Researcher: The target is the galactitol-specific phosphotransferase enzyme IIB component from Tissierellales, or possibly one domain of it: MKAKKQVVILVACGSGIATSTLAADAIKDICDEIGIDAVIKKSNMSEILTKAQDVDVVFTTNKYSETLPVPSLSVTSLITGIGEDEIRKKCKELLSKIAENV

The starting binder is a nanobody: QVQLVESGGGLVQAGGSLRLSCAASGFTDDIHRMHWYRQAPGKEREWVAAITTKIDFEHYADSVKGRFTISRDNAKNTVYLQMNSLKPEDTAVYYCNVETRRRGTEFESYWGQGTQVTVSS

The two are predicted to dock like this:
């Protein structure tokens, strides 16, 4: 039985199944790259507040102005490709820190 | 058996400071995160700040960032909220919330009874 120290991630999207899939895949790739075991959940933007307290971190593919009770980061750059290196760096830093608390 | 006891609320003039405490006891599961929420009369409860328990990773609502500081005392299972530069809109009942982490992916949440903070202009 392996240790079950998994980071629980919510990826919230305001549009299209394709956008949510792209973002979730990119986050999974980042987790694999830095060696984090993750459970990735998807939601629409209306579910964020309800689901946020049951996860470790929220990534959004649209602007989200509401304050969340867990760390969050907009990852629109993972979809557009504009500024992707910077956003990937931010994702790695955030995920590594959250994993230390798991 | 689980108990969350908030203290430190009161009446203070705008620009003043208060320090809230929440002592947690009776927990058998890992305490994962500790939060402060607040609820003003006639408004929905809103999140204010959080701190994790294995490392000190603090997270704040935009409305309080730079003015409020969350911290904890490892030995006492106590979380604090240092509130500086208080404004009348900070008037609310402040609630302690503790999350436990079961089996790595399951979260459970516990609430205190609250402490009143009133900021006069």
């Amino acid at each position: 039985m392996k240790a079950k120290k998994q980071v629980v991630i919510l990826v919230a999207c305001g549009s299209g199944i394709a956008t949510s899939t792209l973002a979730a895949d990119a986050i999974k790739d980042i987790c694999d790259e830095i060696g984090i075991d993750a459970v990735i959940k998807k939601s629409n933007m209306s579910e964020i507040l309800t689901k946020a307290q049951d996860v470790d971190v929220v990534f959004t593919t649209n602007k989200y102005s509401e304050t969340l009770p867990v760390p969050s980061l907009s990852v629109t750059s993972l979809i557009t490709g504009i500024g992707e290196d910077e956003i990937r760096k931010k994702c790695k830093e955030l995920l590594s820190k959250i994993a230390e608390n798991v | 058996q689980v108990q969350l006891v908030e203290s430190g609320g009161g009446l203070v003039q705008a620009g003043g400071s208060l320090r809230l405490s929440c002592a947690a006891s009776g927990f058998t599961d890992d305490i994962h995160r500790m939060h402060w929420y607040r609820q003003a009369p006639g408004k929905e409860r809103e999140w204010v700040a959080a701190i994790t328990t294995k490392i000190d990773f603090e997270h704040y609502a935009d409305s309080v960032k730079g003015r409020f500081t969350i911290s904890r005392d490892n030995a006492k299972n106590t979380v604090y909220l240092q509130m500086n530069s208080l404004k009348p809109e900070d008037t609310a009942v402040y609630y302690c919330n503790v999350e436990t982490r079961r089996r790595g992916t399951e979260f459970e949440s516990y609430w205190g009874q609250g402490t009143q903070v009133t900021v006069s202009s």

Where do they meet?

Modeller: With each chain numbered sequentially, not by an antibody scheme, the site includes the target's acidic Q53 to D56 stretch, a strand carrying Q6 and V8, a largely nonpolar loop from T67 to P71, and the helix end from K97 to N101. The binder's CDR1 reaches the acidic stretch and helix end, CDR2 covers the helix and loop, and CDR3 meets the strand and acidic stretch. Framework W47 also rests on the loop. All structures and binding outcomes here are computed, not measured.

Researcher: What do H32M in CDR1 and R101Y in CDR3 do?

Modeller: The pair comes out behind in the prediction. Binder H32 hydrogen-bonds to target D56 and N101, while binder R101 forms a salt bridge with D56 and bonds to the Q6 backbone. The variant cannot be placed reliably, but taking two partners from that carboxylate is a plausible cost.

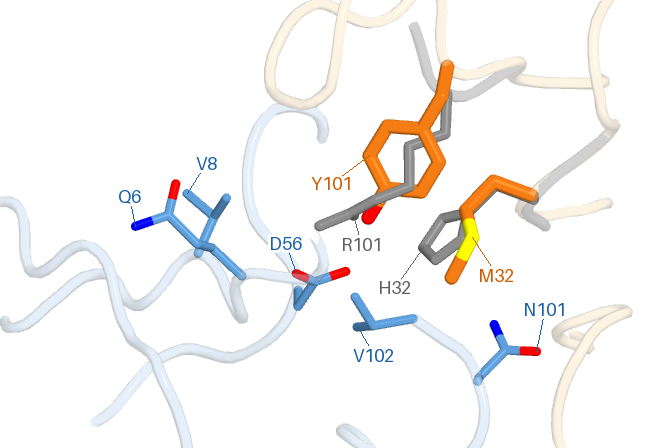
R101Y and H32M are overlaid on the earlier pose near target Q6, D56 and N101, with old side chains gray, new ones orange and target residues blue. Each close-up shows one of several predicted models, with close polar atoms joined by dashes; the text goes by what most predictions agree on, which may be fewer bonds.

Researcher: How about H32I with T52W in CDR2 and E99K in CDR3?

Modeller: This is expected to be a stronger binder, and it becomes the parent sequence, the base for further mutations. Binder E99 only grazes target Q53, whereas K99 bonds to its backbone and forms a salt bridge with target D54. The large W52 ring keeps threonine's contact with target N101 and adds V70 and P71. Binder I32 retains only the backbone bond to N101. Better charge matching and broader packing may both help, but this step cannot separate them.

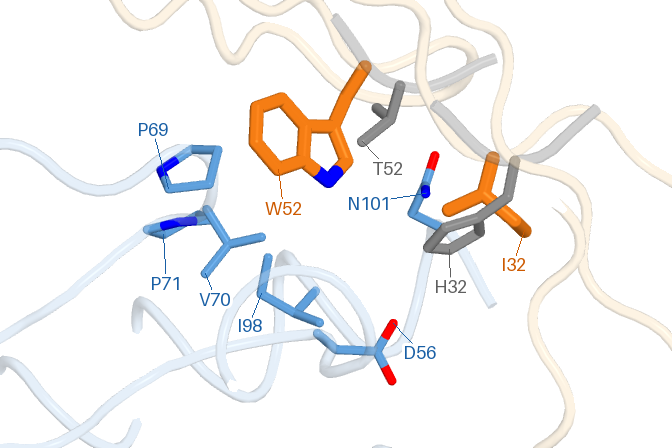
T52W and H32I appear with target D56, V70, P71 and N101.

Researcher: And D30E in CDR1, with K54R and D56R in CDR2?

Modeller: They come out behind in the prediction. In the parent sequence, binder D30 pairs with target K5, K54 lies against target N101, and the binder's own D56 brushes target K97. Extra positive charge near those target lysines might be unfavorable, though there is no dependable structure to check.

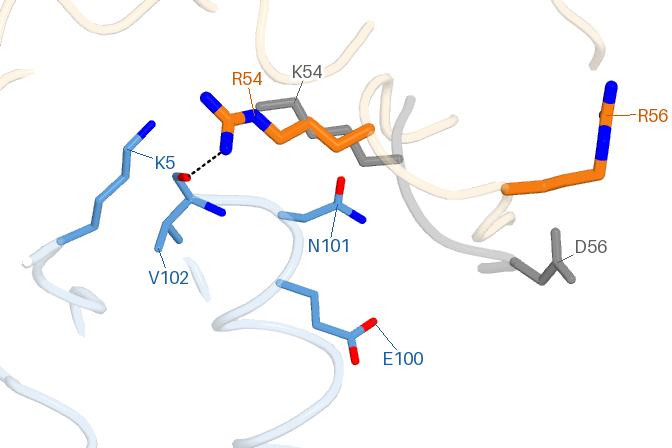
K54R and D56R are shown near target K5, E100 and N101.

Researcher: What does F107Y in CDR3 do alone?

Modeller: It comes out ahead in the prediction and joins the parent sequence. The phenylalanine lies against target V8, D54 and V55. Tyrosine gives up V8, keeps the other two, and both touches and hydrogen-bonds to target D56. Its hydroxyl seems well suited to a ring position beside a carboxylate.

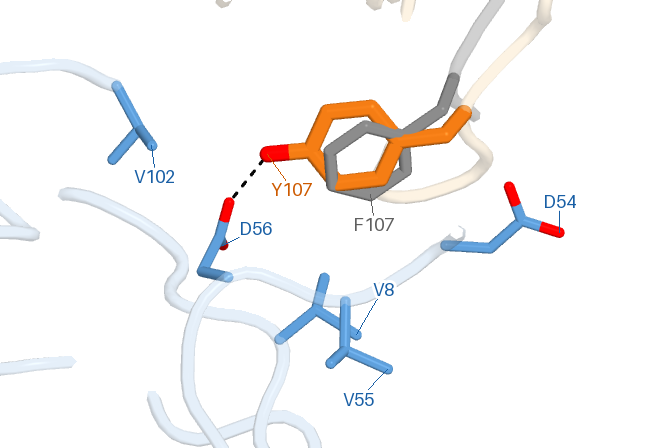
F107Y is drawn with target V8, D54, V55 and D56.

Researcher: What happens with W52Q, K54N and Y107S?

Modeller: A much weaker binder is expected. The step removes W52's ring from target V70, P71 and N101, takes Y107's ring off the acidic stretch, and shortens binder residue 54 beside N101. No trustworthy pose emerges, so lost packing is only a likely explanation.

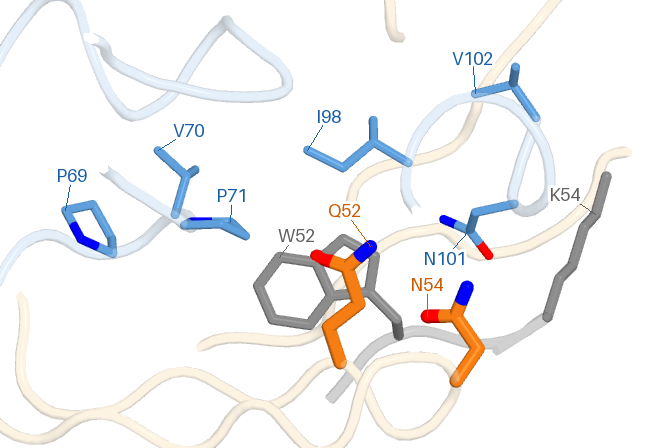
W52Q and K54N appear beside target V70, P71 and N101.

Researcher: And R33Y in CDR1?

Modeller: It falls far behind in the prediction. Binder R33 bonds to the backbone of target Q53 and V55 and forms a salt bridge with target D56. A neutral tyrosine cannot reproduce that whole network, which may matter in this sequence, although the variant's placement is uncertain.

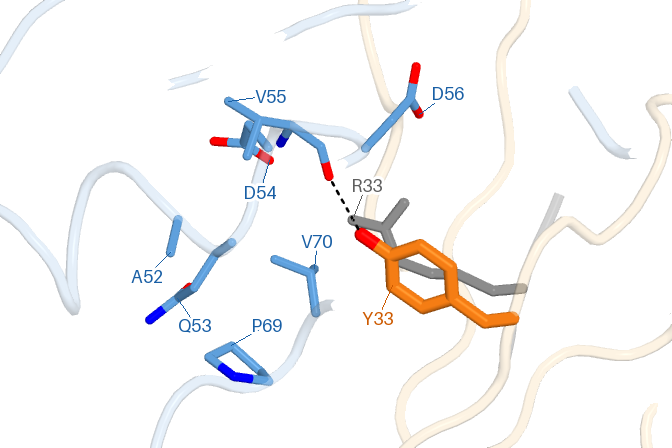
R33Y is shown with target Q53, D54, V55 and D56.

Researcher: What about I32V with W52F?

Modeller: That variant is expected to be a far weaker binder. V32 loses isoleucine's backbone bond to target N101, and F52 still touches target V70 and P71 but no longer N101. Binder R33 also loses its salt bridge. The smaller side chains may loosen the hold on the helix end, though neither can be blamed alone.

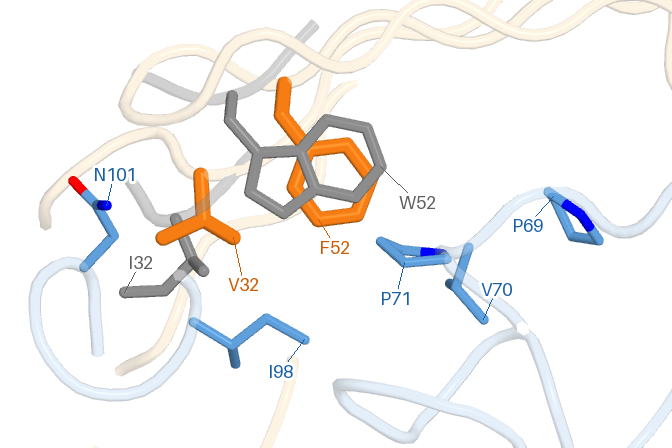
W52F and I32V are drawn near target V70, P71 and N101.

Researcher: How do K99R and Y107L fare?

Modeller: The prediction puts them far behind. Binder R99 keeps lysine's backbone bond to target Q53 and salt bridge to D54, but L107 hardly reaches target D56, losing tyrosine's packing and hydrogen bond. Binder I32 and R33 each lose a bond too. The contacts point toward leucine without isolating it.

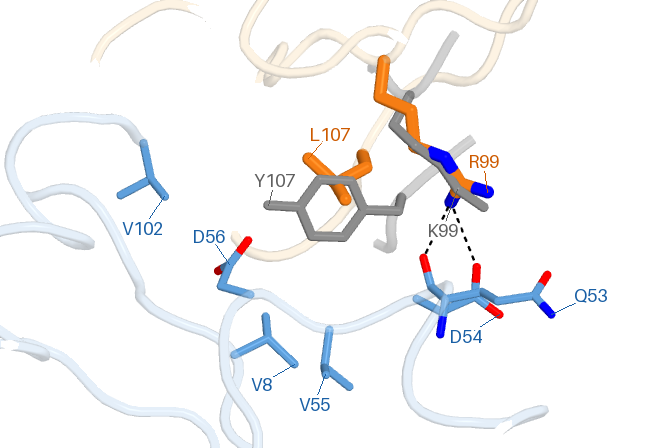
Y107L and K99R appear with target Q53, D54, V55 and D56.

Researcher: And Y107N by itself?

Modeller: It is expected to be a weaker binder. Asparagine still hydrogen-bonds to target D56 but lacks the ring's packing along D54 to D56. Taken with the phenylalanine comparison, this suggests that binder position 107 benefits from both a ring and a hydrogen-bond donor.

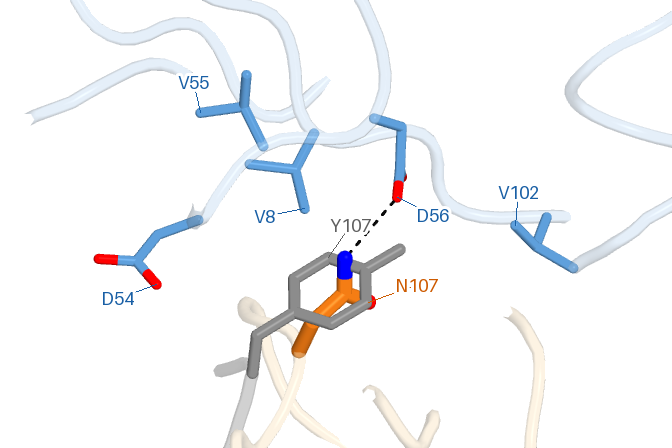
Y107N is shown beside target D54, V55 and D56.

Researcher: What comes of A50W and K54V in CDR2, plus R101K?

Modeller: Together they land far behind in the prediction, with no reliable binding geometry. Binder A50 just reaches target P69, so tryptophan might crowd that loop. Valine may alter binder residue 54's fit against target N101. Lysine keeps the charge of binder R101 but may not span target Q6 and D56 as arginine's forked tip does.

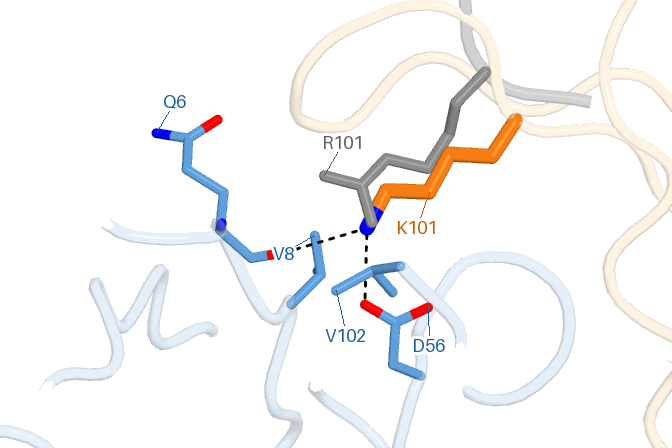
R101K is drawn with target Q6, V8, D56 and V102.

Researcher: What if R33Y comes with T53R in CDR2?

Modeller: This pair comes out ahead in the prediction, and both enter the parent sequence. Binder Y33 replaces arginine's network with a hydrogen bond to target D56, while W52 trades target V70 for K97 and I98. Since R33Y alone falls far behind on the same background, T53R makes the difference here. Yet binder residue 53 only skims target N101 before and after, so its contacts do not explain why. Restoring the lost positive charge is one possibility.

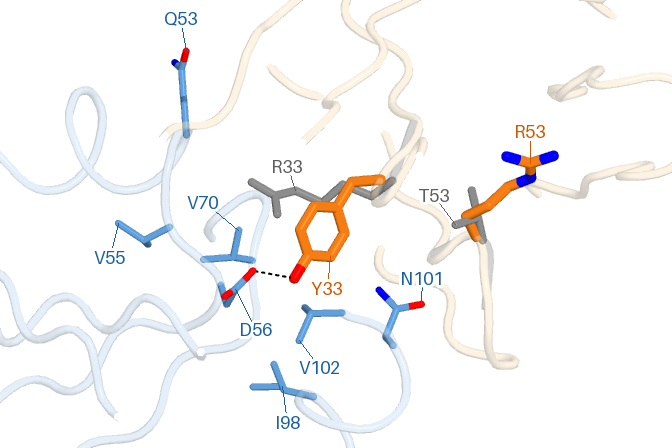
R33Y and T53R appear near target Q53, V55, D56 and N101.

Researcher: How about F57I in CDR2 and R103P in CDR3?

Modeller: The expected result is a much weaker binder. Binder F57 rests on target P71, whereas I57 touches K97, and binder I55 loses target E100. Neither residue at binder position 103 makes a lasting contact. Proline might distort CDR3, or the lost ring or charge might matter, but the contacts do not settle it.

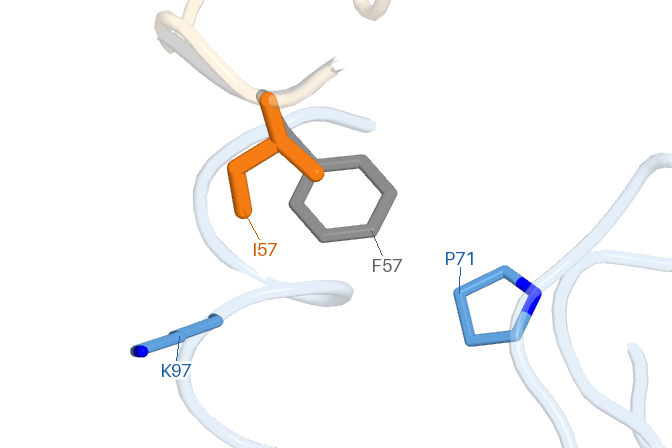
F57I is shown with target P71 and K97.

Researcher: What does D56G do in the binder's CDR2?

Modeller: It is expected to be a stronger binder and is carried forward. Neither residue holds a contact with the target. Elsewhere, binder Y107 regains target V55, while binder F57 and D62 lose target P71 and T67, respectively. Those shifts offer no clear explanation, though glycine may let the loop turn more easily.

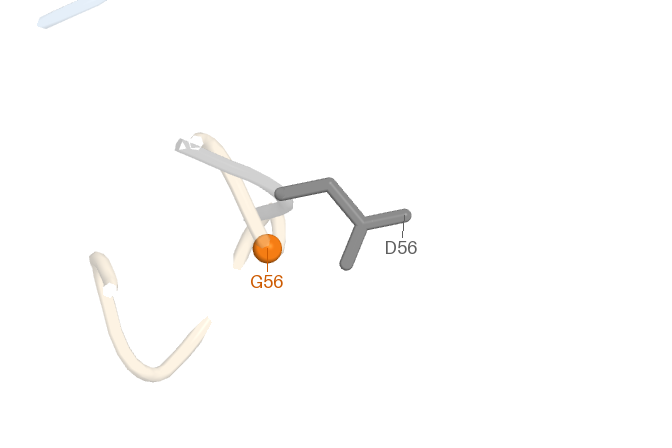
Binder mutation D56G is shown, with no target residue close enough to draw.

Researcher: And E58T, in the same loop?

Modeller: It comes out about level in the prediction, so the parent sequence keeps E58. Neither side chain steadily engages the target, which fits the outcome, although binder Y107 slips off target V55.

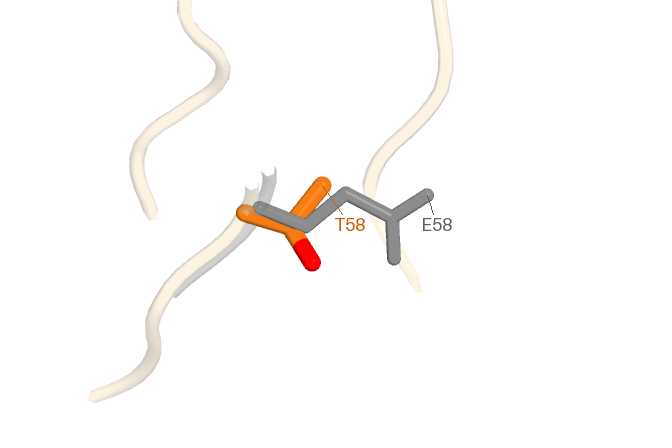
E58T appears with no target residue in drawing range.

Researcher: What about D29E in CDR1?

Modeller: Predicted binding is essentially unchanged, and D29 stays. The mutation preserves the charge and lengthens a side chain that has no persistent target contact in either form.

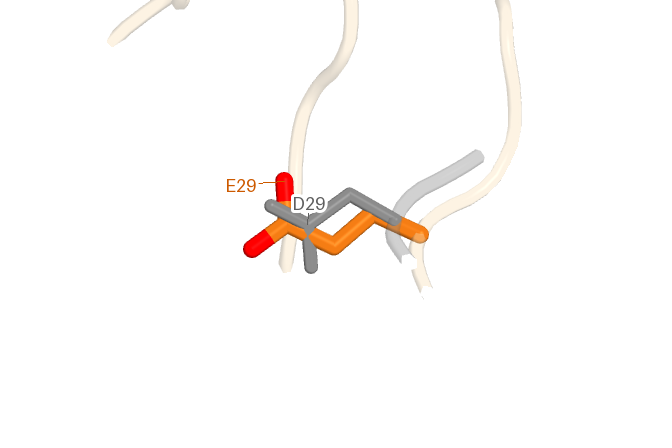
D29E is drawn without any nearby target residue.

Researcher: How do I55F and F57W in CDR2 fare with R101H?

Modeller: They come out far behind in the prediction. Binder F55 keeps isoleucine's packing against target K97, E100 and N101 but loses its backbone bond to N101, as does binder I32. W57 adds target P71 to its K97 contact. Binder H101 loses arginine's links to target Q6 and D56, probably because histidine is shorter and mostly neutral. That is a plausible cause, but the other mutations may contribute.

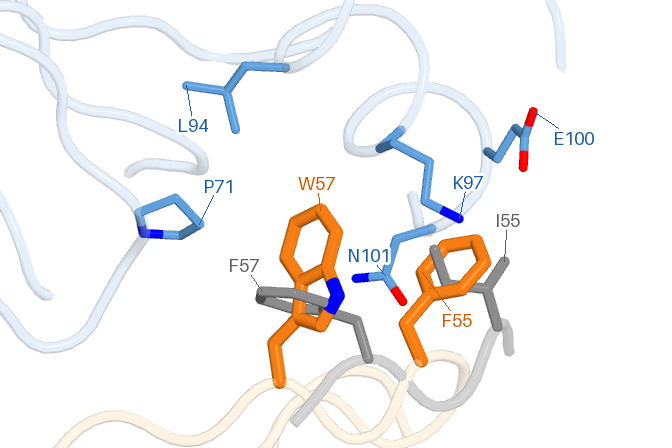
I55F and F57W appear with target P71, K97, E100 and N101.

Researcher: Which design is best overall?

Modeller: The one carrying H32I, R33Y, T52W, T53R, D56G, E99K and F107Y, which is expected to be a far stronger binder than the start and has a confidently modelled interface. Its sequence is: QVQLVESGGGLVQAGGSLRLSCAASGFTDDIIYMHWYRQAPGKEREWVAAIWRKIGFEHYADSVKGRFTISRDNAKNTVYLQMNSLKPEDTAVYYCNVKTRRRGTEYESYWGQGTQVTVSS

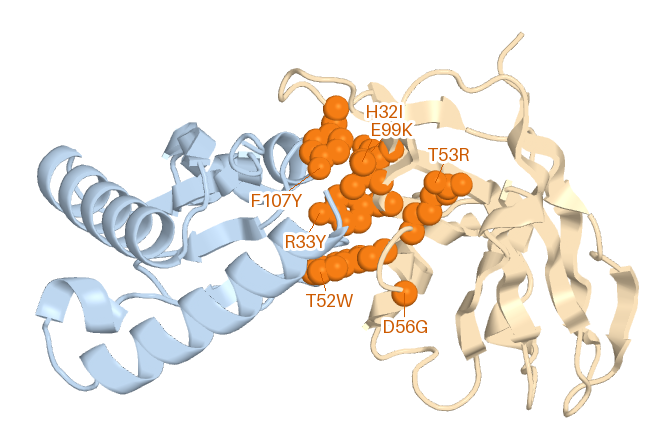
The whole final complex shows the target in pale blue and the binder in pale orange, with side chains that differ from the start as orange spheres.

Researcher: What does this target want from a binder?

Modeller: Around target D54 and D56, the predictions favor positive charges and hydrogen-bond donors: binder K99, R101 and Y107, with Y33 when R53 accompanies it. At position 107, tyrosine beats both phenylalanine and asparagine in direct comparisons.

At the helix end, they favor broad nonpolar packing from binder W52, I55 and F57, with backbone bonds from I32, K54 and I55 to target N101. Binder H35 and W47 cover the target's P69 loop, T105 lies on the strands, and glycine is preferred to aspartate at binder position 56.

The predictions argue against removing the ring at binder position 107 or introducing Y33 alone. They also disfavor shrinking W52 or replacing K54, F57 or R101, although that evidence comes only from combined mutations.